The target was the regulatory protein RecX from Cytophagia.

Its sequence: MTEYLKDALRKAASFCAYQERTQQEVRKRLDAWDIYGDDAEEIIAELITQGYLSEERFATSFAGGKFRVKGWGKRKIAQHLKQRGITGRNLETALADIKPDDYRARLAELLDKKRRTLHDDNPLVVKQKLARYALSKGFEMGLIWEVLGGED

The starting design, a 70-residue minibinder: QISEAELERARARVAELFERATGVPATVVAGSFETRDGRPAPSFKIYLDGDDDDAFDAAFERFWRAVERQ

Backbone model:
Amino acid sequence: MTEYLKDALRKAASFCAYQERTQQEVRKRLDAWDIYGDDAEEIIAELITQGYLSEERFATSFAGGKFRVKGWGKRKIAQHLKQRGITGRNLETALADIKPDDYRARLAELLDKKRRTLHDDNPLVVKQKLARYALSKGFEMGLIWEVLGGED
Amino acid sequence: QISEAELERARARVAELFERATGVPATVVAGSFETRDGRPAPSFKIYLDGDDDDAFDAAFERFWRAVERQ
Repeated sequence: MTEYLKDALRKAASFCAYQERTQQEVRKRLDAWDIYGDDAEEIIAELITQGYLSEERFATSFAGGKFRVKGWGKRKIAQHLKQRGITGRNLETALADIKPDDYRARLAELLDKKRRTLHDDNPLVVKQKLARYALSKGFEMGLIWEVLGGED
Repeated sequence: QISEAELERARARVAELFERATGVPATVVAGSFETRDGRPAPSFKIYLDGDDDDAFDAAFERFWRAVERQ
């Protein structure tokens, strides 16, 4: 690898260190540096070999972060991972890494917090607003109703 | 090997640089991993309030340009 490409590799490694990346993102960044074709693929392969770049780790980190920090449900997480080219086993593994008990507990927590902001007197209206809120966060309708009904 | 104190200083500096470069605060989580060469490397996860991925990408580009100047 030439000195020019070694310098680009070092910059690309730093780019991956500041945020988990997909191969598509790294390829786009290298293209912006006028590095493409075989040279770009050589750098990407080296980043993967060194451990700076992993689509499996990207998917798991993305899913875990969106779930824990942003309160996203699996439907929304899956939608955004697919938009980034993450499908198949990496997608399935990332979603499965969110344990069912944690998933249900997080949904219940989000619903409790949302309920405290609602001022409606009609319990049906409150329940409908809570369901709509949880849907917007990407939770599955079946689980939402189970959690809302189980609170009784 | 990166100590917990060094990671916290790095986290704080990344958060400060991000806010200075972009005008928006971010939640930054710092960790480390070991490259296959055996050298420790820091890693970060950066989150903004809200769910707008386009806003995040735009802010990150401003932040990254600030990083490149250093």

Every structure and binding outcome here came from computation, and none was measured.

The first mutant carried F44W. In the starting design, our first template, Phe44 sat on the second strand, rested against the target's Tyr18 and shared a backbone hydrogen bond with its Ala17. When F44W was evaluated, the result was a looser predicted binder than the template. The model could not place it reliably, perhaps because the larger indole did not fit beside Tyr18. Phe44 stayed.

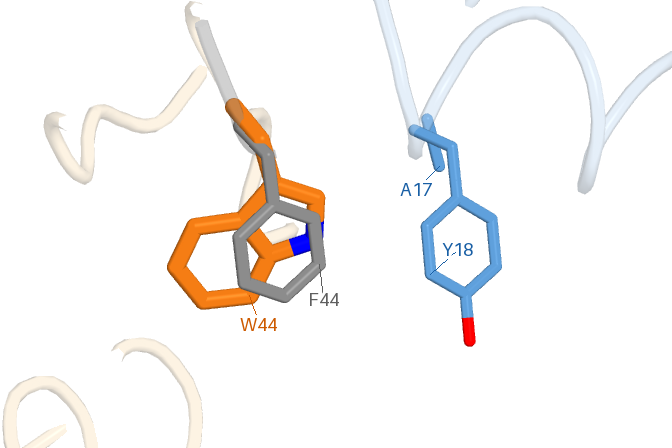
F44W, with the old side chain in gray, the new one in orange and the target's Ala17 and Tyr18 in blue. In every panel, a dashed line is a polar contact in that particular model; the text counts only contacts that most of the models share.

Next came K45D with W64F. The binder's Lys45, on the second strand, lay against the target's Ser61, while Trp64, on the second helix, covered the target's Ser14, Phe15 and Tyr18. For predicted binding, the pair was beneficial, and this mutant became the template. Asp45 now hydrogen-bonded to Ser61, Phe64 kept Ser14 and Phe15, and the binder's Phe33 reached the target's Arg57. The new bond, the smaller ring or both may have helped.

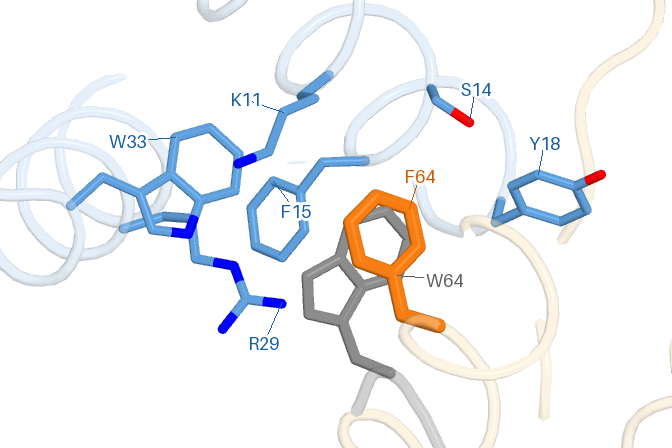
W64F among the target's Ser14, Phe15, Tyr18 and Trp33.

F44W was then paired with F64I, changing both the ring on the target's Tyr18 and the ring on its Ser14 and Phe15. Computed affinity turned out far lower, with no dependable bound structure. F44W had already hurt alone, and losing the flat ring at position 64 may have added to the damage.

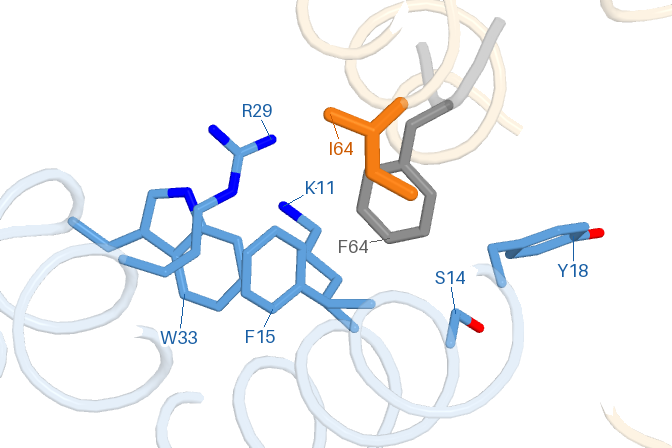
F64I near the target's Ser14, Phe15, Tyr18 and Trp33.

Another mutant combined Y47W and F60Y. Tyr47, on the binder's second strand, lay over the target's Gly65, Val69 and Lys70. Phe60, on the second helix, nestled among the target's Phe15, Tyr18, Gln19 and Arg21. The predicted verdict was a large loss. No convincing complex emerged, so although both residues remained aromatic, at least one site probably lacked room for the added atoms.

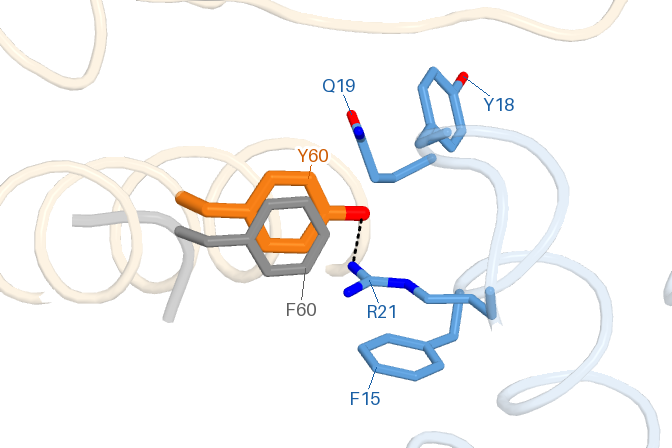
F60Y with the target's Phe15, Tyr18, Gln19 and Arg21.

That same Phe60 was replaced in F60L, together with E61D next door, where the binder's Glu61 formed a salt bridge with the target's Arg29. Introducing the two sharply lowered the modelled affinity and left the binder's placement uncertain. Leucine may have underfilled the site, or aspartate, one methylene shorter than glutamate, may have reached poorly. This mutant could not separate the two.

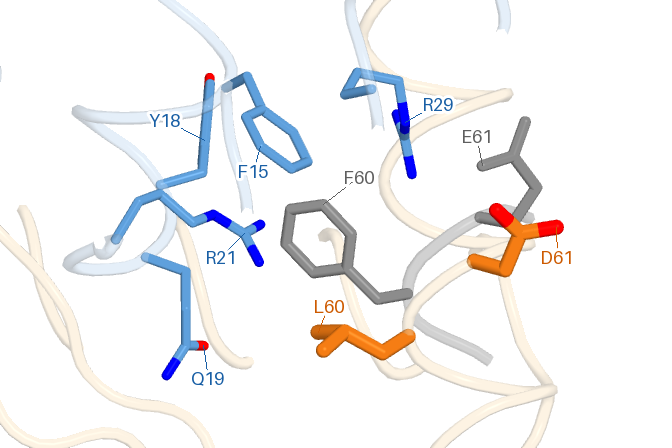
F60L and E61D with the target's Phe15, Tyr18, Gln19, Arg21 and Arg29.

Y47A put a methyl group in place of the ring lying on the target's Gly65, Val69 and Lys70. This variant was expected to bind more weakly than the template. Ala47 made no lasting contact, and the binder's Arg36 lost a backbone hydrogen bond to the target's Gln50. A new contact between the binder's Phe56 and the target's Gln19 apparently did not make up for the surface that tyrosine had buried.

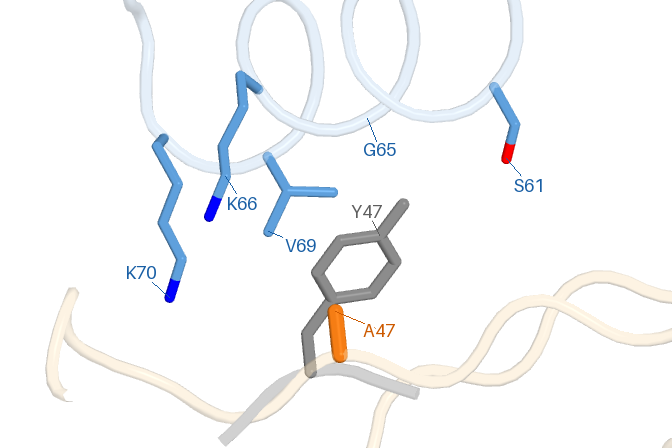
Y47A beside the target's Gly65, Lys66, Val69 and Lys70.

On the second helix, F63E replaced another binder ring that touched the target's Tyr18. On evaluation, it gave a far looser predicted binder than the template, with no trustworthy bound arrangement. A carboxylate is costly to pull out of water, and it probably suited the hydrophobic cluster around Tyr18 poorly.

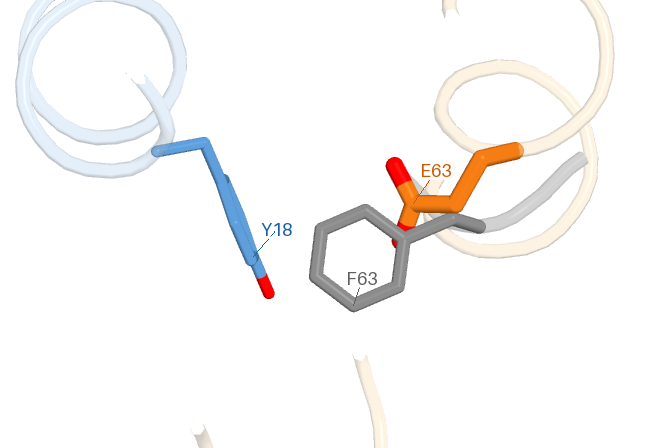
F63E next to the target's Tyr18.

D57E lay on the same helix, where the binder's Asp57 had no consistent contact with the target. The replacement was beneficial for predicted binding and entered the template. Glu57 formed a salt bridge with the target's Arg21, and the binder's Asp45 and Phe56 both picked up the target's Gln19. The extra methylene presumably brought the charge within reach, outweighing repulsion from the target's nearby Glu25.

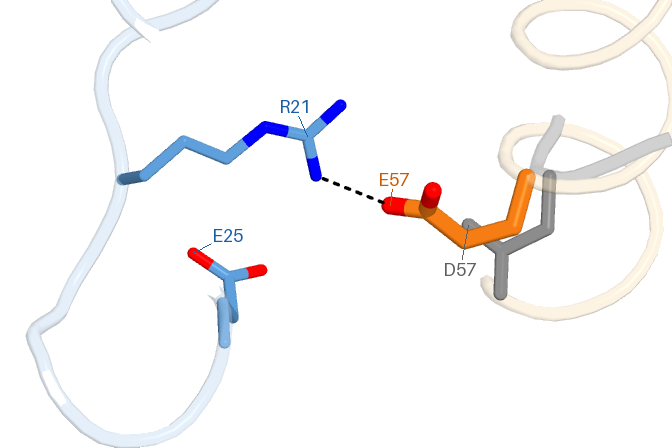
D57E with the target's Arg21 and Glu25.

F64W then returned tryptophan to the spot where the binder's Phe64 met the target's Ser14 and Phe15. Predicted affinity turned out lower, even though Trp64 kept both contacts and added the target's Tyr18. The contacts did not explain this, but the single replacement showed that the model preferred phenylalanine here. Touching more residues was no guarantee of a better design.

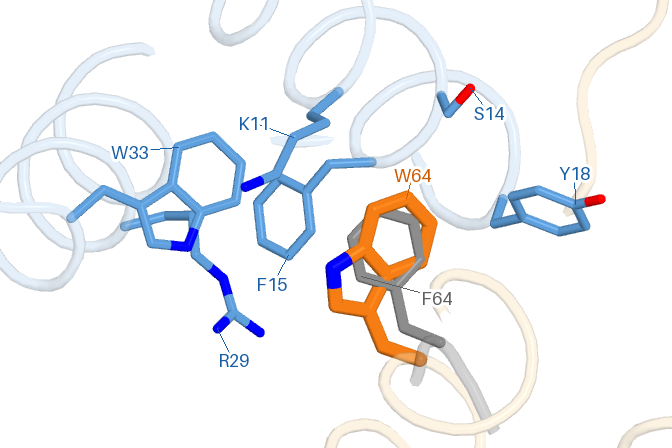
F64W among the target's Ser14, Phe15, Tyr18 and Trp33.

F33H and V67F came together. Phe33, on the binder's first strand, touched the target's Gly51, Tyr52 and Arg57, and Val67, on the second helix, touched the target's Tyr18. The computed verdict was a heavy loss. His33 kept Arg57 and hydrogen-bonded to the Gly51 backbone but left Tyr52, while Phe67 added the target's Ser14. The backbone bond from the binder's Arg36 to the target's Gln50 disappeared. Lost aromatic packing or crowding near Tyr18 could have been responsible.

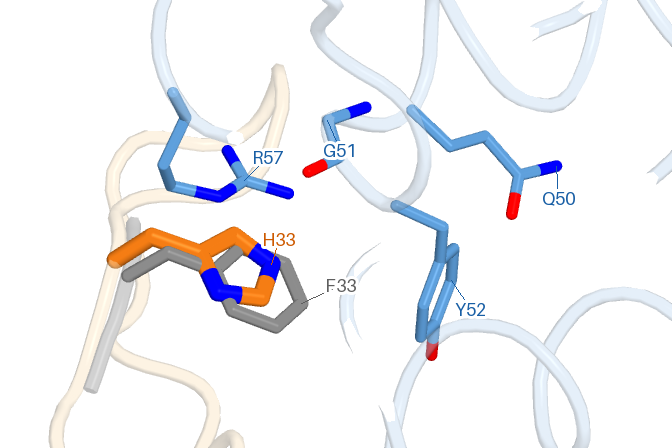
F33H with the target's Gln50, Gly51, Tyr52 and Arg57.

R36E reversed a charge in a binder loop, where Arg36 leaned on the target's Thr49 and Gln50 and bonded to the latter, backbone to backbone. Introducing it kept the predicted affinity about the same, and the template retained arginine. Glu36 preserved the Thr49 contact and the backbone bond, which suggested that the charge mattered little here.

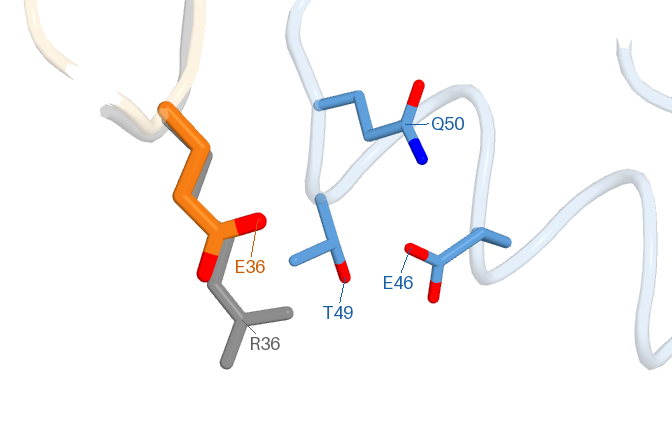
R36E near the target's Glu46, Thr49 and Gln50.

With F44I we returned to the binder's Phe44, its ring on the target's Tyr18 and its backbone bonded to the target's Ala17. This variant was expected to show much weaker binding than the template, and it found no well-defined position. Isoleucine generally suits strands, but with tryptophan also disfavored, the site seemed to need a flat ring of phenylalanine's size.

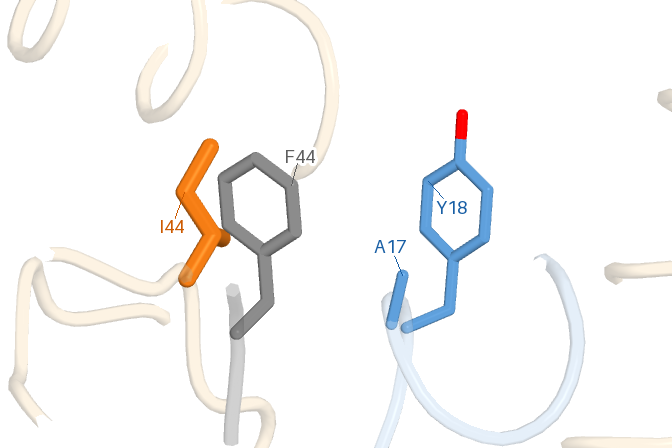
F44I, overlaid on the template's pose, with the target's Ala17 and Tyr18.

F56Y added a hydroxyl to Phe56, a second-helix residue of the binder that rested on the target's Gln19. The mutant was evaluated as a looser predicted binder than the template. Tyr56 did hydrogen-bond to Gln19, but the binder's Asp53 and Glu57 lost their salt bridges to the target's Arg84 and Arg21, and its Asp51 stopped packing against the target's Trp72. Accommodating one new bond may have shifted the surrounding interface.

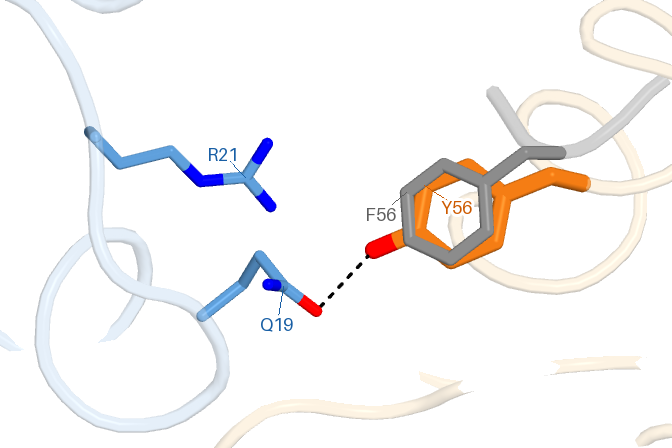
F56Y beside the target's Gln19 and Arg21.

D45N turned an acid into an amide where the binder's Asp45 hydrogen-bonded to the target's Gln19 and Ser61. For modelled binding, this was beneficial, and the mutant became the template. Asn45 kept the Gln19 bond and, in place of Ser61, engaged the target's Glu20 through packing and a hydrogen bond to its backbone. An amide can donate hydrogen bonds and carries no charge, which probably suited this acidic neighbor.

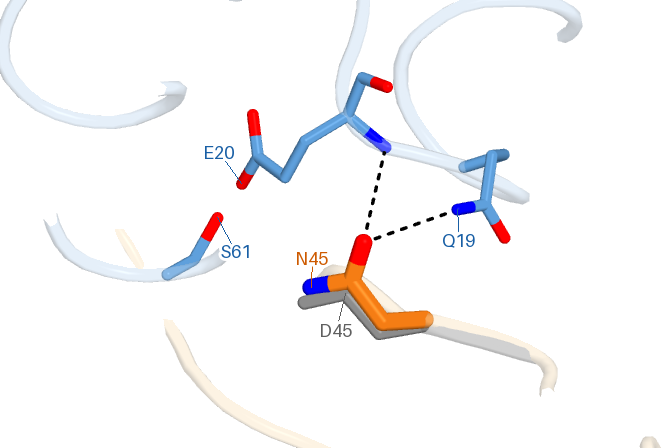
D45N with the target's Gln19, Glu20 and Ser61.

One step along the strand came I46K, where the binder's Ile46 used its backbone to bond to the target's Gln19. Predicted affinity turned out essentially unchanged, so Ile46 stayed. Lys46 kept that bond and added one to the backbone of the target's Tyr18, a gain perhaps offset by the cost of pinning down a flexible, charged side chain.

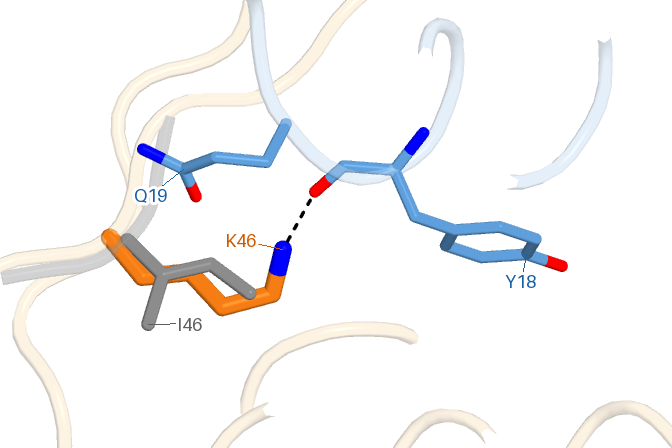
I46K beside the target's Tyr18 and Gln19.

I46F was then combined with Y47A, altering both that backbone partner of the target's Gln19 and the ring over its Gly65, Val69 and Lys70. The verdict was a large predicted loss. Phe46 retained the backbone bond, but Ala47 held nothing steadily. The binder's Thr27 left Val69, and its Asp51 lost packing with the target's Trp72 and a salt bridge to the target's Lys76. Y47A had hurt before, and the steeper drop might have reflected Phe46 or the changed template.

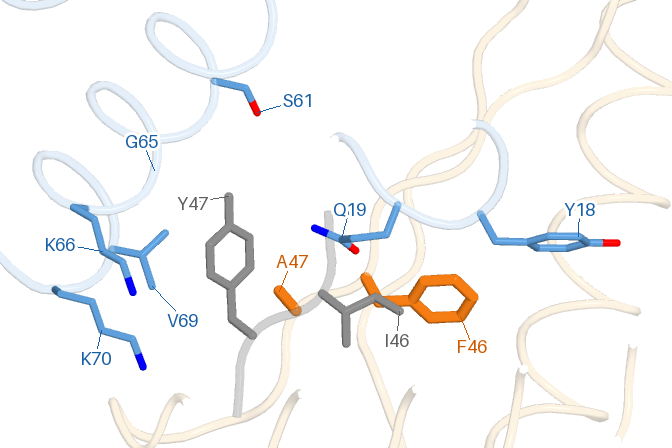
I46F and Y47A with the target's Tyr18, Gln19, Gly65, Val69 and Lys70.

The next mutant carried F33R and E61D. The binder's Phe33 lay against the target's Gly51, Tyr52 and Arg57, and its Glu61 paired with the target's Arg29. Introducing these replacements raised the computed affinity, and both joined the template. Arg33 kept Tyr52 and Arg57, and Asp61 kept the salt bridge. Elsewhere, the binder's Arg36 left the target's Thr49, and its Phe44 lost the backbone bond to the target's Ala17. These contacts did not account for the gain, though tolerance of Asp61 pointed to F60L as the likelier problem in the earlier pairing.

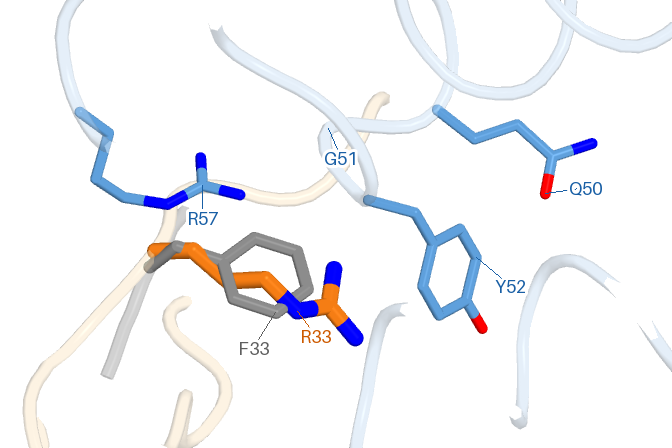
F33R with the target's Gln50, Gly51, Tyr52 and Arg57.

R33F was tried with F64V. The binder's Arg33 touched the target's Tyr52 and Arg57, while its Phe64 now met the target's Ser14, Phe15 and Trp33. This variant was expected to bind far more weakly than the template. Phe33 regained the target's Gly51, but Val64 only grazed Ser14. The binder's Glu57 gained a salt bridge to the target's Arg29, while its Asp51 lost the Trp72 packing and Lys76 salt bridge. Valine was probably too small, although neither replacement was tested alone.

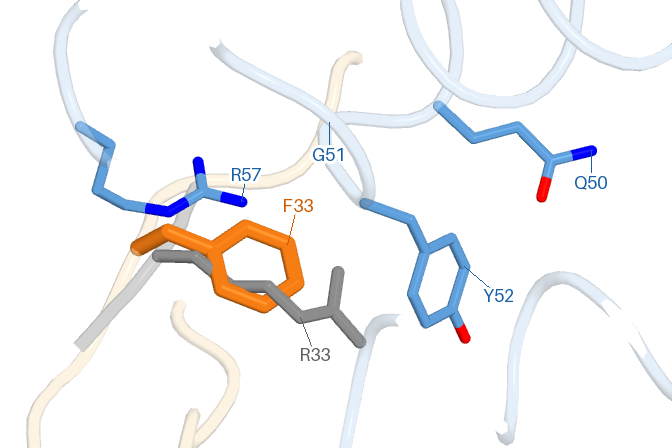
R33F with the target's Gln50, Gly51, Tyr52 and Arg57.

The best design therefore differed from the start by F33R, K45N, D57E, E61D and W64F. It was predicted to bind far better, with a confidently modelled interface.

Its sequence: QISEAELERARARVAELFERATGVPATVVAGSRETRDGRPAPSFNIYLDGDDDDAFEAAFDRFFRAVERQ

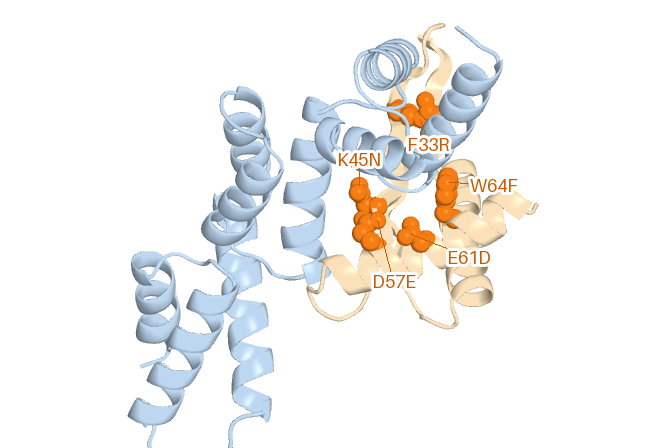
The final complex, with the target in pale blue, the binder in pale orange and the side chains that differ from the start as orange spheres.

So what did this target want? Above all, the predictions favored a fitted hydrophobic surface around its Phe15 and Tyr18, supplied by the binder's Phe44, Phe60, Phe63 and Phe64, with Val14 and Val67 alongside. They also favored the binder's Tyr47 across the target's Gly65, Val69 and Lys70, and phenylalanine over tyrosine at binder position 56.

Around that core, they favored a neutral amide at binder position 45, near the target's Gln19 and Glu20, and a glutamate at 57, long enough to reach the target's Arg21. Acids at binder positions 51, 53 and 61 met further positive charges, although those acids were never removed. Binder positions 36 and 46, which bonded through their backbones, each tolerated a very different side chain, and position 33 accommodated phenylalanine or arginine.

What the predictions disfavored was resizing the core rings, trading them for aliphatic side chains or putting an acid against the target's Tyr18, though the evidence at position 60 came only from paired replacements. An extra contact or hydrogen bond was not enough in itself to improve predicted binding.